# A nanobody against the ATP synthase delta/epsilon N-terminal domain

The surface covered by this nanobody is built mostly from β-strands, with hydrophobic side chains set among polar and charged ones and loops at the margins. It belongs to the N-terminal domain of an ATP synthase F1 delta/epsilon subunit.

Target sequence: MHLEIVTPEASLVSGEVESVTVPGANGPFQMLNNHAAIVSTLVKGEVKFLGNPSIAEGYENKLSKDKDGKWVMEINSGTVQMADNKIIVLAD

Starting nanobody: EVQLVESGGGLVQPGGSLRLSCAASGVDSEIVISGWFRQAPGKGREFVATHPSVGSLVRTNYADSVKGRFTISRDNAGNSVYLQMNSLRAEDTAVYYCLFVSDDPDDPSKYAKYWGQGTQVTVSS

Computed backbone of the complex, before any changes:
């Protein structure tokens, strides 16, 4: 599935991933292929994703990897939308 | 060619109101997210409001600093997004940027993102 993470400064992350976990208002939740359409508010927390998407040049220090090989990015707030195996996260 | 035209900025007294508009033209795919971000002097850009929609699913989202004062809306016919700003405060002074997101016309597995050039809002006591 395709993940897009957009911040006010850049289209930070773009590419294919196997899973995405986001900090929903009622706790973290994971999205996988063929997940039902969803729109959700995101709170302060971590966005995690498994895969090798493109990361905007010069912004690699905004991301880290955990022990399971997932990319991790901290956000303060945002919005996630998933439909048709495409995910966009708008975050700050 | 996609063009975004922002309007409605200006100078206003505290407690006043402004309505920002952003119109997109040349977008051939359905716009799936519209939003507003702002950048105050000497600060980074910050999230203000989004209007994501997927079929009939719509859930507007607002930064905590603007909840109850700002309302995002969208023109169903015209690919326009609006930001009604009420009870304006000095800390709302910023350049406001609109964002549209559509399916990528060259790769339908991706999104295309379009940013406006910004409109100045100044709230002065």
């Amino acid at each position: 599935m395709h993940l897009e993470i957009v911040t006010p400064e850049a289209s930070l992350v773009s590419g294919e991933v196997e899973s995405v976990t986001v900090p929903g208002a009622n706790g973290p939740f994971q999205m996988l292929n063929n997940h039902a359409a969803i729109v959700s508010t995101l709170v302060k927390g971590e966005v995690k994703f498994l895969g090798n998407p493109s990361i905007a040049e010069g912004y690699e220090n905004k991301l880290s990897k955990d022990k399971d090989g997932k990319w991790v990015m901290e956000i303060n707030s945002g919005t996630v939308q998933m439909a048709d195996n495409k995910i966009i996260v708008l975050a700050d | 060619e996609v063009q975004l035209v922002e309007s409605g900025g200006g100078l206003v007294q505290p407690g006043g109101s402004l309505r920002l508009s952003c119109a997109a033209s040349g977008v051939d795919s359905e716009i799936v997210i519209s939003g507003w971000f702002r950048q105050a002097p000497g600060k980074g850009r910050e999230f203000v409001a989004t209007h994501p929609s997927v079929g009939s699913l719509v859930r507007t989202n607002y930064a905590d600093s603007v909840k109850g004062r700002f309302t995002i809306s969208r023109d169903n016919a015209g690919n326009s997004v609006y930001l009604q700003m009420n009870s304006l405060r000095a800390e709302d002074t910023a350049v406001y940027y609109c964002l549209f997101v559509s399916d990528d016309p060259d790769d339908p597995s991706k999104y295309a993102k379009y940013w406006g050039q910004g409109t100045q809002v100044t709230v002065s006591s």

Residues are numbered sequentially along each chain, not by an antibody scheme. All structures and outcomes here were computed, and none was measured at the bench.

The starting nanobody met the target with all three binding loops (CDRs) and part of its framework. Each design was made from, and compared with, the best one so far, called the reference. Changes always refer to the nanobody.

## 1. Positions 52, 53, 109 and 111

With Pro52Phe, Ser53Trp, Ser109Leu and Tyr111Lys, predicted binding was much weaker. In CDR2, Pro52 had rested against target Val39 and Thr79. In CDR3, Tyr111 had covered target Lys86, Ile87 and Ile88 and hydrogen-bonded to the Lys86 backbone. Both serines were peripheral. The new aromatic rings may have crowded CDR2, but no reliable complex emerged to show this.

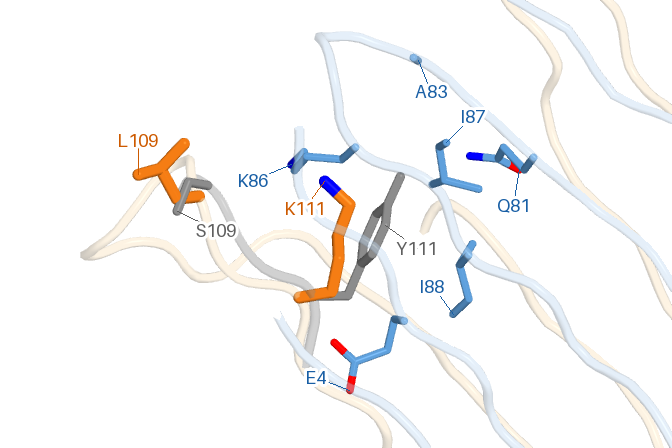
Tyr111Lys and Ser109Leu overlaid on the reference pose near target Lys86, Ile87 and Ile88, with old side chains gray, new ones orange and target residues blue. In every panel, a dashed line is a polar contact in that particular model; the text counts only contacts that most of the models share.

## 2. Positions 53, 59, 109 and 111

Ser53Arg, Arg59Ser, Ser109Ala and Tyr111Pro had a large negative predicted effect, leaving the binding mode undefined. Serine offered little to replace the long CDR2 arginine that had lain against target Val39. Proline at 111 removed a backbone hydrogen-bond donor and could have distorted CDR3.

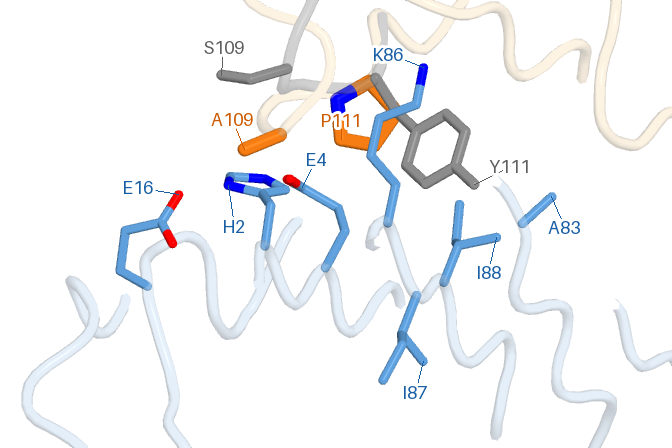
Tyr111Pro and Ser109Ala overlaid on the reference pose near target His2, Lys86 and Ile88.

## 3. Positions 33, 52, 109 and 111

Ile33Glu, Pro52Arg, Ser109Asp and Tyr111Arg were predicted to destabilize the complex severely. Ile33, in CDR1, had contacted target Gln81 and Leu90. Like Pro52 and Tyr111, it faced hydrophobic side chains, where burying a charge is costly. That explanation remained an inference, since the nanobody could not be placed reliably.

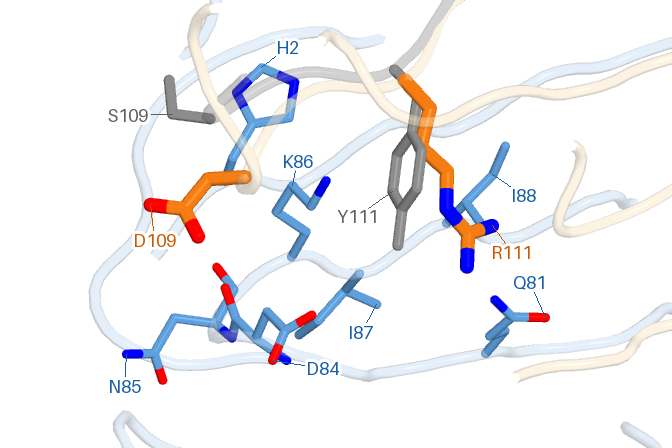
Tyr111Arg and Ser109Asp overlaid on the reference pose near target His2, Lys86 and Ile88.

## 4. Positions 50, 103, 109 and 110

Predicted binding fell sharply with Thr50Asn, Asp103Ile, Ser109Asp and Lys110Gly, and no dependable pose remained. Thr50 had hydrogen-bonded to target Thr79, Asp103 had formed a salt bridge with target Lys86, and Lys110 had leaned on target His2. Isoleucine cannot pair with a charge and glycine has no side chain, so several supports were probably lost together.

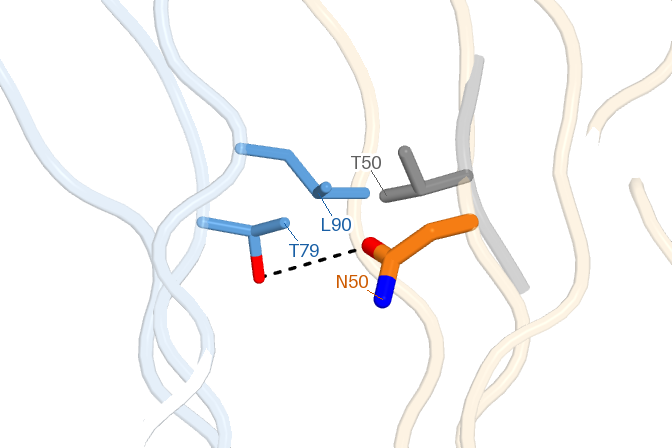
Thr50Asn beside target Thr79 and Leu90.

## 5. Positions 52, 53 and 113

The combination of Pro52Phe, Ser53Asn and Lys113Asn greatly reduced predicted binding. Lys113, in CDR3, had lain along target Val6 and formed a salt bridge with target Glu4. Asparagine lacks both its reach and its charge, although the ring at 52 could equally explain why the complex became uncertain.

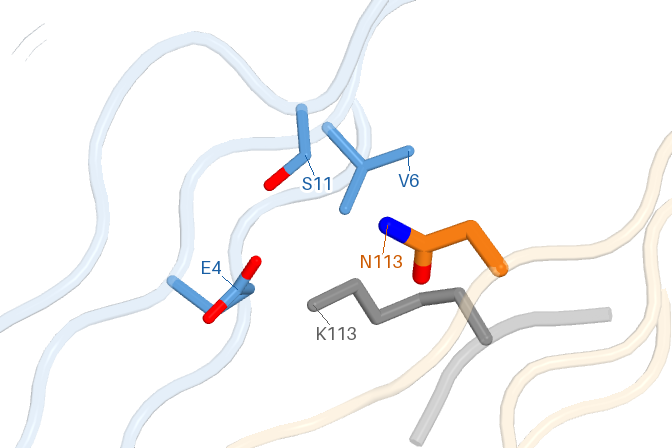
Lys113Asn beside target Glu4, Val6 and Ser11.

## 6. Positions 103, 110, 111 and 113

Asp103Asn, Lys110Ile, Tyr111Gln and Lys113Gln, all in CDR3, gave far weaker predicted binding and no trustworthy pose. The amides at 103 and 113 could still make hydrogen bonds, but not the salt bridges to target Lys86 and Glu4. Glutamine at 111 also offered less nonpolar surface to target Ile88.

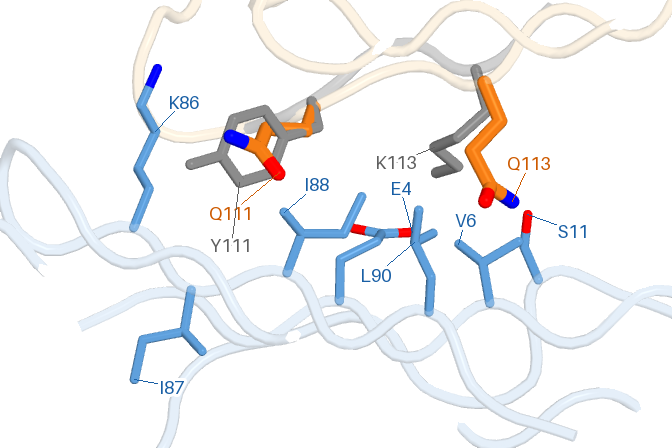
Tyr111Gln and Lys113Gln overlaid on the reference pose near target Glu4, Val6 and Ile88.

## 7. Positions 53, 101, 108 and 111

For Ser53Tyr, Val101Glu, Pro108Ser and Tyr111Gln, the predicted effect was strongly negative, with no settled placement. Val101 and Tyr111 had both contacted target Ile88, which suits polar replacements poorly. Pro108 had bonded to target Lys86 through its backbone; serine could do likewise, but may have loosened the loop.

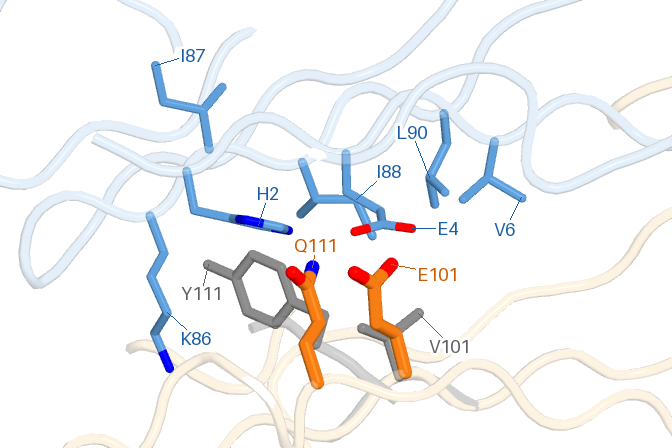
Tyr111Gln and Val101Glu overlaid on the reference pose near target Val6, Ile88 and Leu90.

## 8. Positions 33, 111 and 113

Ile33Leu, Tyr111Asn and Lys113Glu reduced predicted binding drastically. Leucine preserved the hydrophobic character facing target Leu90. The likelier causes were a polar asparagine by target Ile88 and a glutamate that could repel target Glu4, though no credible pose was available to check either.

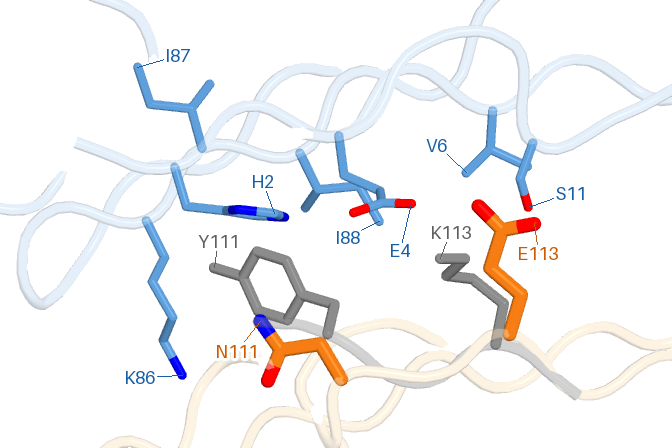
Tyr111Asn and Lys113Glu overlaid on the reference pose near target Glu4, Val6 and Ile88.

## 9. Positions 59, 103 and 111

Arg59Ser, Asp103Ile and Tyr111Met were predicted to destabilize the complex markedly, and its geometry was unresolved. Methionine kept position 111 hydrophobic, but the design gave up both the long side chain over target Val39 and the acid paired with target Lys86. Their separate costs could not be determined.

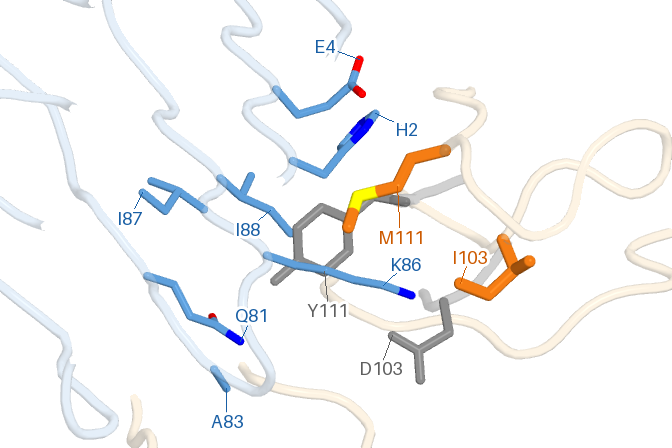
Tyr111Met and Asp103Ile near target Lys86, Ile87 and Ile88.

## 10. Positions 32, 33, 57 and 59

Val32Gln, Ile33Leu, Leu57Val and Arg59Val left predicted binding essentially unchanged. Gln32 hydrogen-bonded to target Gln81, which valine had only grazed, while Leu33 kept target Leu90 but lost Gln81. The shorter Val57 let go of target Ala37, whereas Val59 extended its contact from target Val39 to Ser40 and Thr41. Gains and losses apparently cancelled, and the starting nanobody remained the reference.

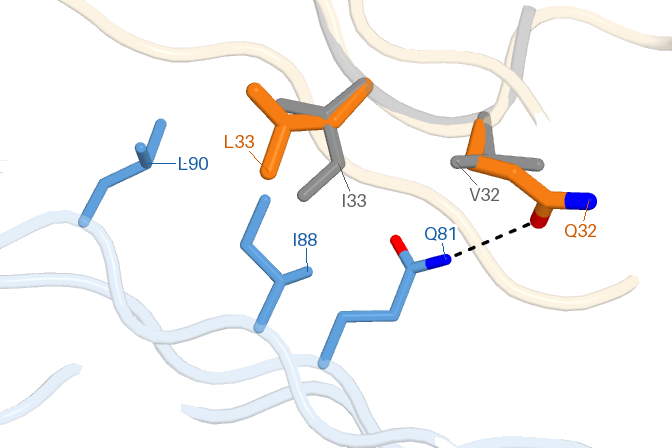
Ile33Leu and Val32Gln beside target Gln81, Ile88 and Leu90.

## 11. Positions 52, 54 and 109

With Pro52Ala, Val54Ala and Ser109Leu, predicted binding was much stronger. Ala52 kept target Val39 but lost Thr79, and Ala54 kept target Gln81 but lost Ala83. Leu109, like the serine, only skimmed target His2 and Lys86.

New backbone hydrogen bonds appeared nearby, from nanobody Ser53 to target Gln81 and from nanobody Lys110 to target Lys86. Smaller side chains may have let CDR2 settle closer, although no change was tested alone. All three were carried forward in the new reference.

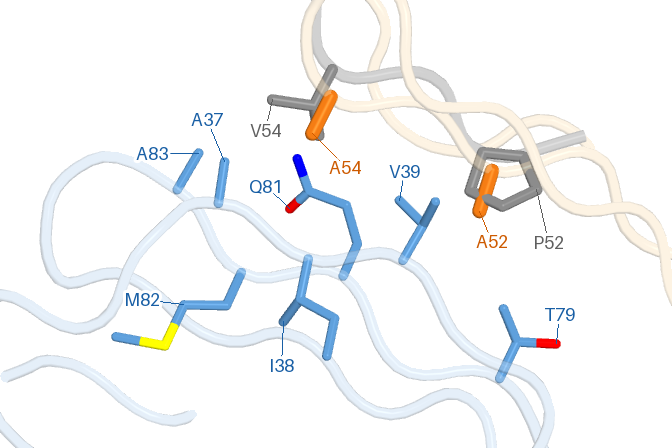
Val54Ala and Pro52Ala beside target Val39, Thr79, Gln81 and Ala83.

## 12. Positions 32, 57 and 113

Val32Ser, Leu57Trp and Lys113Met had a strongly negative predicted effect. Ser32 hydrogen-bonded to target Gln81, but Trp57, despite its size, made only glancing contact with target Ala37, where leucine had fitted. Met113 touched target Val6 but could not keep the salt bridge to Glu4. The newly gained backbone bonds of nanobody Ser53 and Lys110 also disappeared, suggesting a looser fit overall.

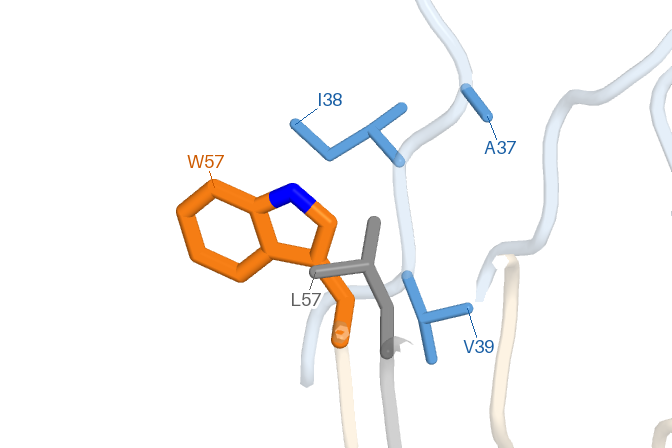
Leu57Trp beside target Ala37, Ile38 and Val39.

## 13. Positions 33, 57 and 109

Predicted binding was about the same after Ile33Leu, Leu57His and Leu109Tyr. Leu33 retained target Leu90 but lost Gln81 and Ile88, His57 left target Ala37, and Tyr109 stayed peripheral. Framework residues Phe37 and Phe47 gained contact with target Leu90 as nanobody Leu99 lost it, which may have compensated. The changes were not kept.

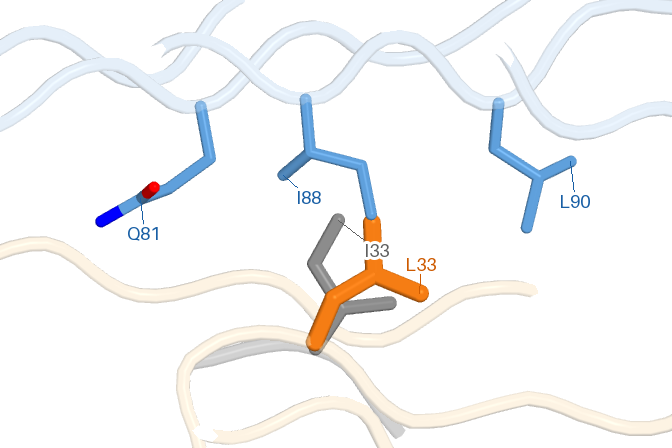
Ile33Leu beside target Gln81, Ile88 and Leu90.

## 14. Positions 52, 58, 110 and 111

Ala52Leu, Val58Ile, Lys110Asn and Tyr111Phe weakened predicted binding greatly and left the pose in doubt. Leucine added bulk where alanine had met target Val39, while position 58 had been marginal. Lys110 had bonded to target Lys86, and Tyr111 to the target backbone from Lys86 to Ile88. Crowding at 52 or the loss of the tyrosine hydroxyl might have contributed.

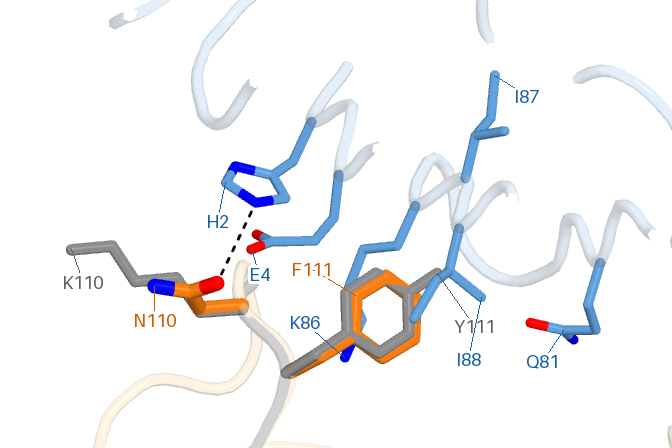
Tyr111Phe and Lys110Asn near target Glu4, Lys86, Ile87 and Ile88.

## 15. Positions 101, 103, 108 and 111

Val101Arg, Asp103Ile, Pro108Arg and Tyr111Gln gave far weaker predicted binding, in a different pose. The former contacts of these residues around target Lys86 and Ile88 were abandoned. Arg101 moved to target Glu9 and Ala10, Arg108 formed a salt bridge with target Glu4, and Gln111 bonded to the backbone of target Ser11, which Ile103 brushed. These polar contacts apparently could not replace the original fit.

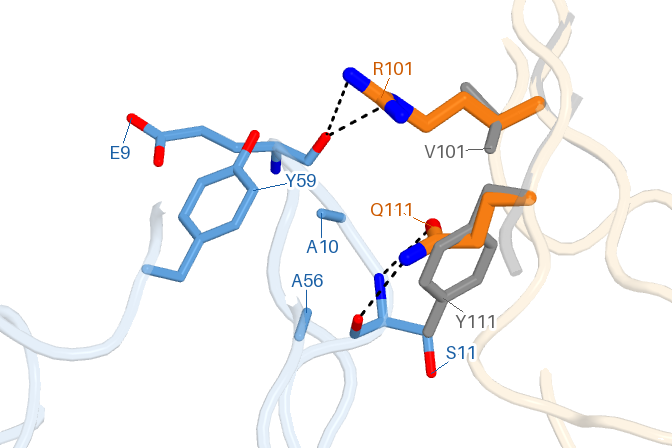
Tyr111Gln and Val101Arg near target Glu9, Ala10 and Ser11, with the reference nanobody overlaid on the new pose.

## 16. Positions 28, 30, 32 and 111

Asp28Thr, Glu30Pro, Val32Lys and Tyr111Val improved predicted binding. Positions 28 and 30, in CDR1, stayed clear of the target. Lys32 kept target Gln81 and reached Ile88, though it brought a like charge close to target Lys86.

Val111 gave up the tyrosine's hydrogen bonds but still lay against target Glu4 and Ile88. Nanobody Leu109 now contacted target His2 and bonded through its own backbone to His2 and Lys86. A compact hydrophobic residue at 111 may have let CDR3 reseat, but the credit belonged to the set. This design became the reference.

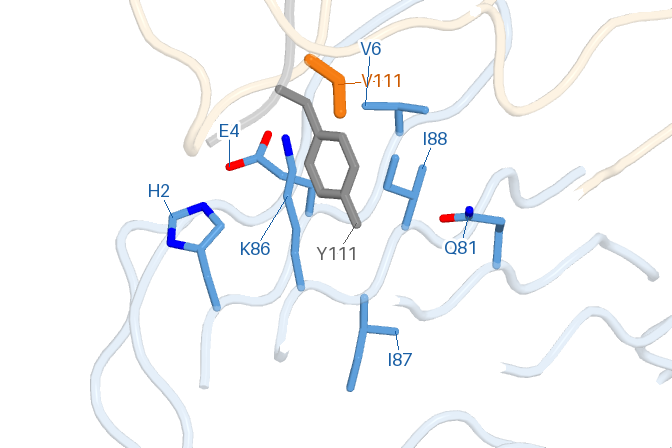
Tyr111Val beside target His2, Glu4, Lys86 and Ile88.

## 17. Positions 57, 59, 103 and 110

Leu57Phe, Arg59Gly, Asp103Pro and Lys110Thr reduced predicted binding. Phe57 preserved the contact with target Ala37, and Thr110 those with target Glu4 and Lys86. Gly59, however, largely uncovered target Val39, Ser40 and Thr41, and Pro103 lost the salt bridge to Lys86. These losses probably outweighed the relief of the like-charge approach between nanobody Lys32 and target Lys86.

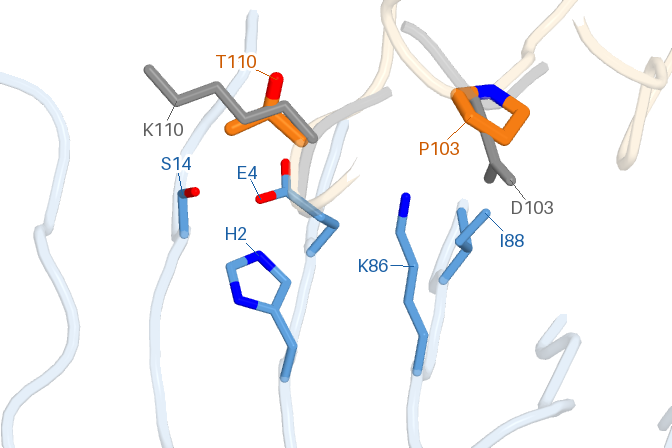
Lys110Thr and Asp103Pro near target His2, Glu4 and Lys86.

## 18. Positions 32, 59, 103 and 109

The predicted effect of Lys32Arg, Arg59Gln, Asp103Glu and Leu109Lys was negative. Arg32 added a hydrogen bond to target Gln81 while remaining near Lys86, and Gln59 added one to target Thr41. Yet Glu103 lost the salt bridge to target Lys86 despite keeping the charge, and Lys109 lost its backbone bond to the same residue. Geometry around this lysine seemed to matter more than extra hydrogen bonds elsewhere.

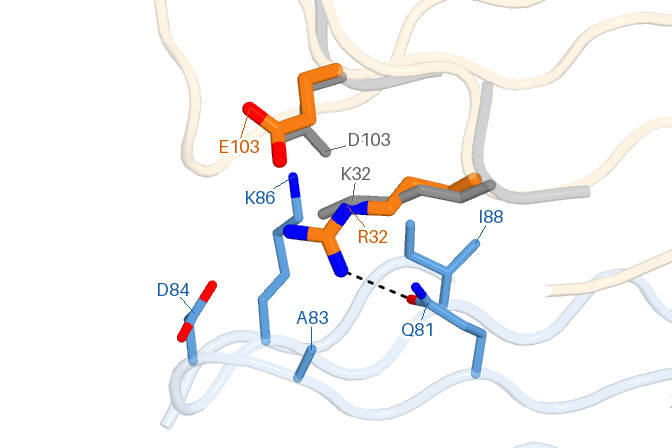
Lys32Arg and Asp103Glu near target Gln81, Lys86 and Ile88.

## What the target asks of a binder

Design 16 was the best overall, carrying Asp28Thr, Glu30Pro, Val32Lys, Pro52Ala, Val54Ala, Ser109Leu and Tyr111Val. Its predicted binding was far stronger than that of the starting nanobody, with moderate confidence in the modelled interface.

Final nanobody: EVQLVESGGGLVQPGGSLRLSCAASGVTSPIKISGWFRQAPGKGREFVATHASAGSLVRTNYADSVKGRFTISRDNAGNSVYLQMNSLRAEDTAVYYCLFVSDDPDDPLKVAKYWGQGTQVTVSS

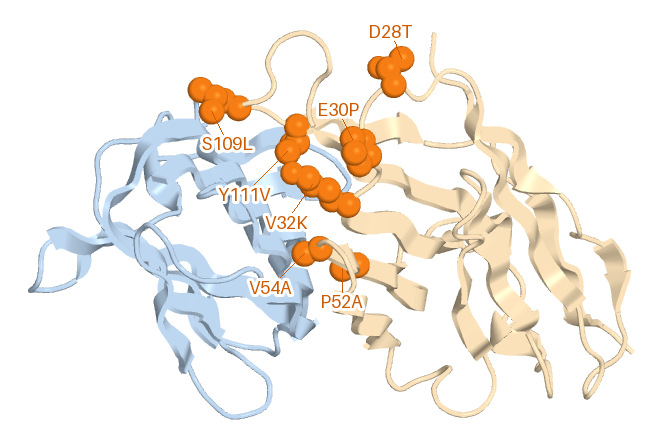
The final complex, with the target pale blue, the nanobody pale orange and side chains that differ from the start shown as orange spheres.

The predictions favor a CDR3 organized around target Lys86, with aspartate at 103 for the salt bridge and backbone hydrogen bonds from 108 to 110. They also favor Lys113, which initially paired with target Glu4 and finally lay against target Val6 and Ala10, bonding to the nearby backbone. Every design that replaced Asp103 or Lys113 fared worse, though always alongside other changes.

Target Ile88 and Leu90 appear to need hydrophobic partners, such as Val111, Leu99 and isoleucine or leucine at 33, while framework Phe37 and Trp115 cover target Pro8. In CDR2, the predictions favor small residues at 52 and 54, Thr50 bonded to target Thr79, and enough side chain at 59 to cover target Val39. Positions 32, 57 and 109 seem more permissive.

The features to avoid, judging from these combined changes, are bulk at 52 and 53, charge at 33 or 101, strongly polar residues at 111, and very small ones at 59.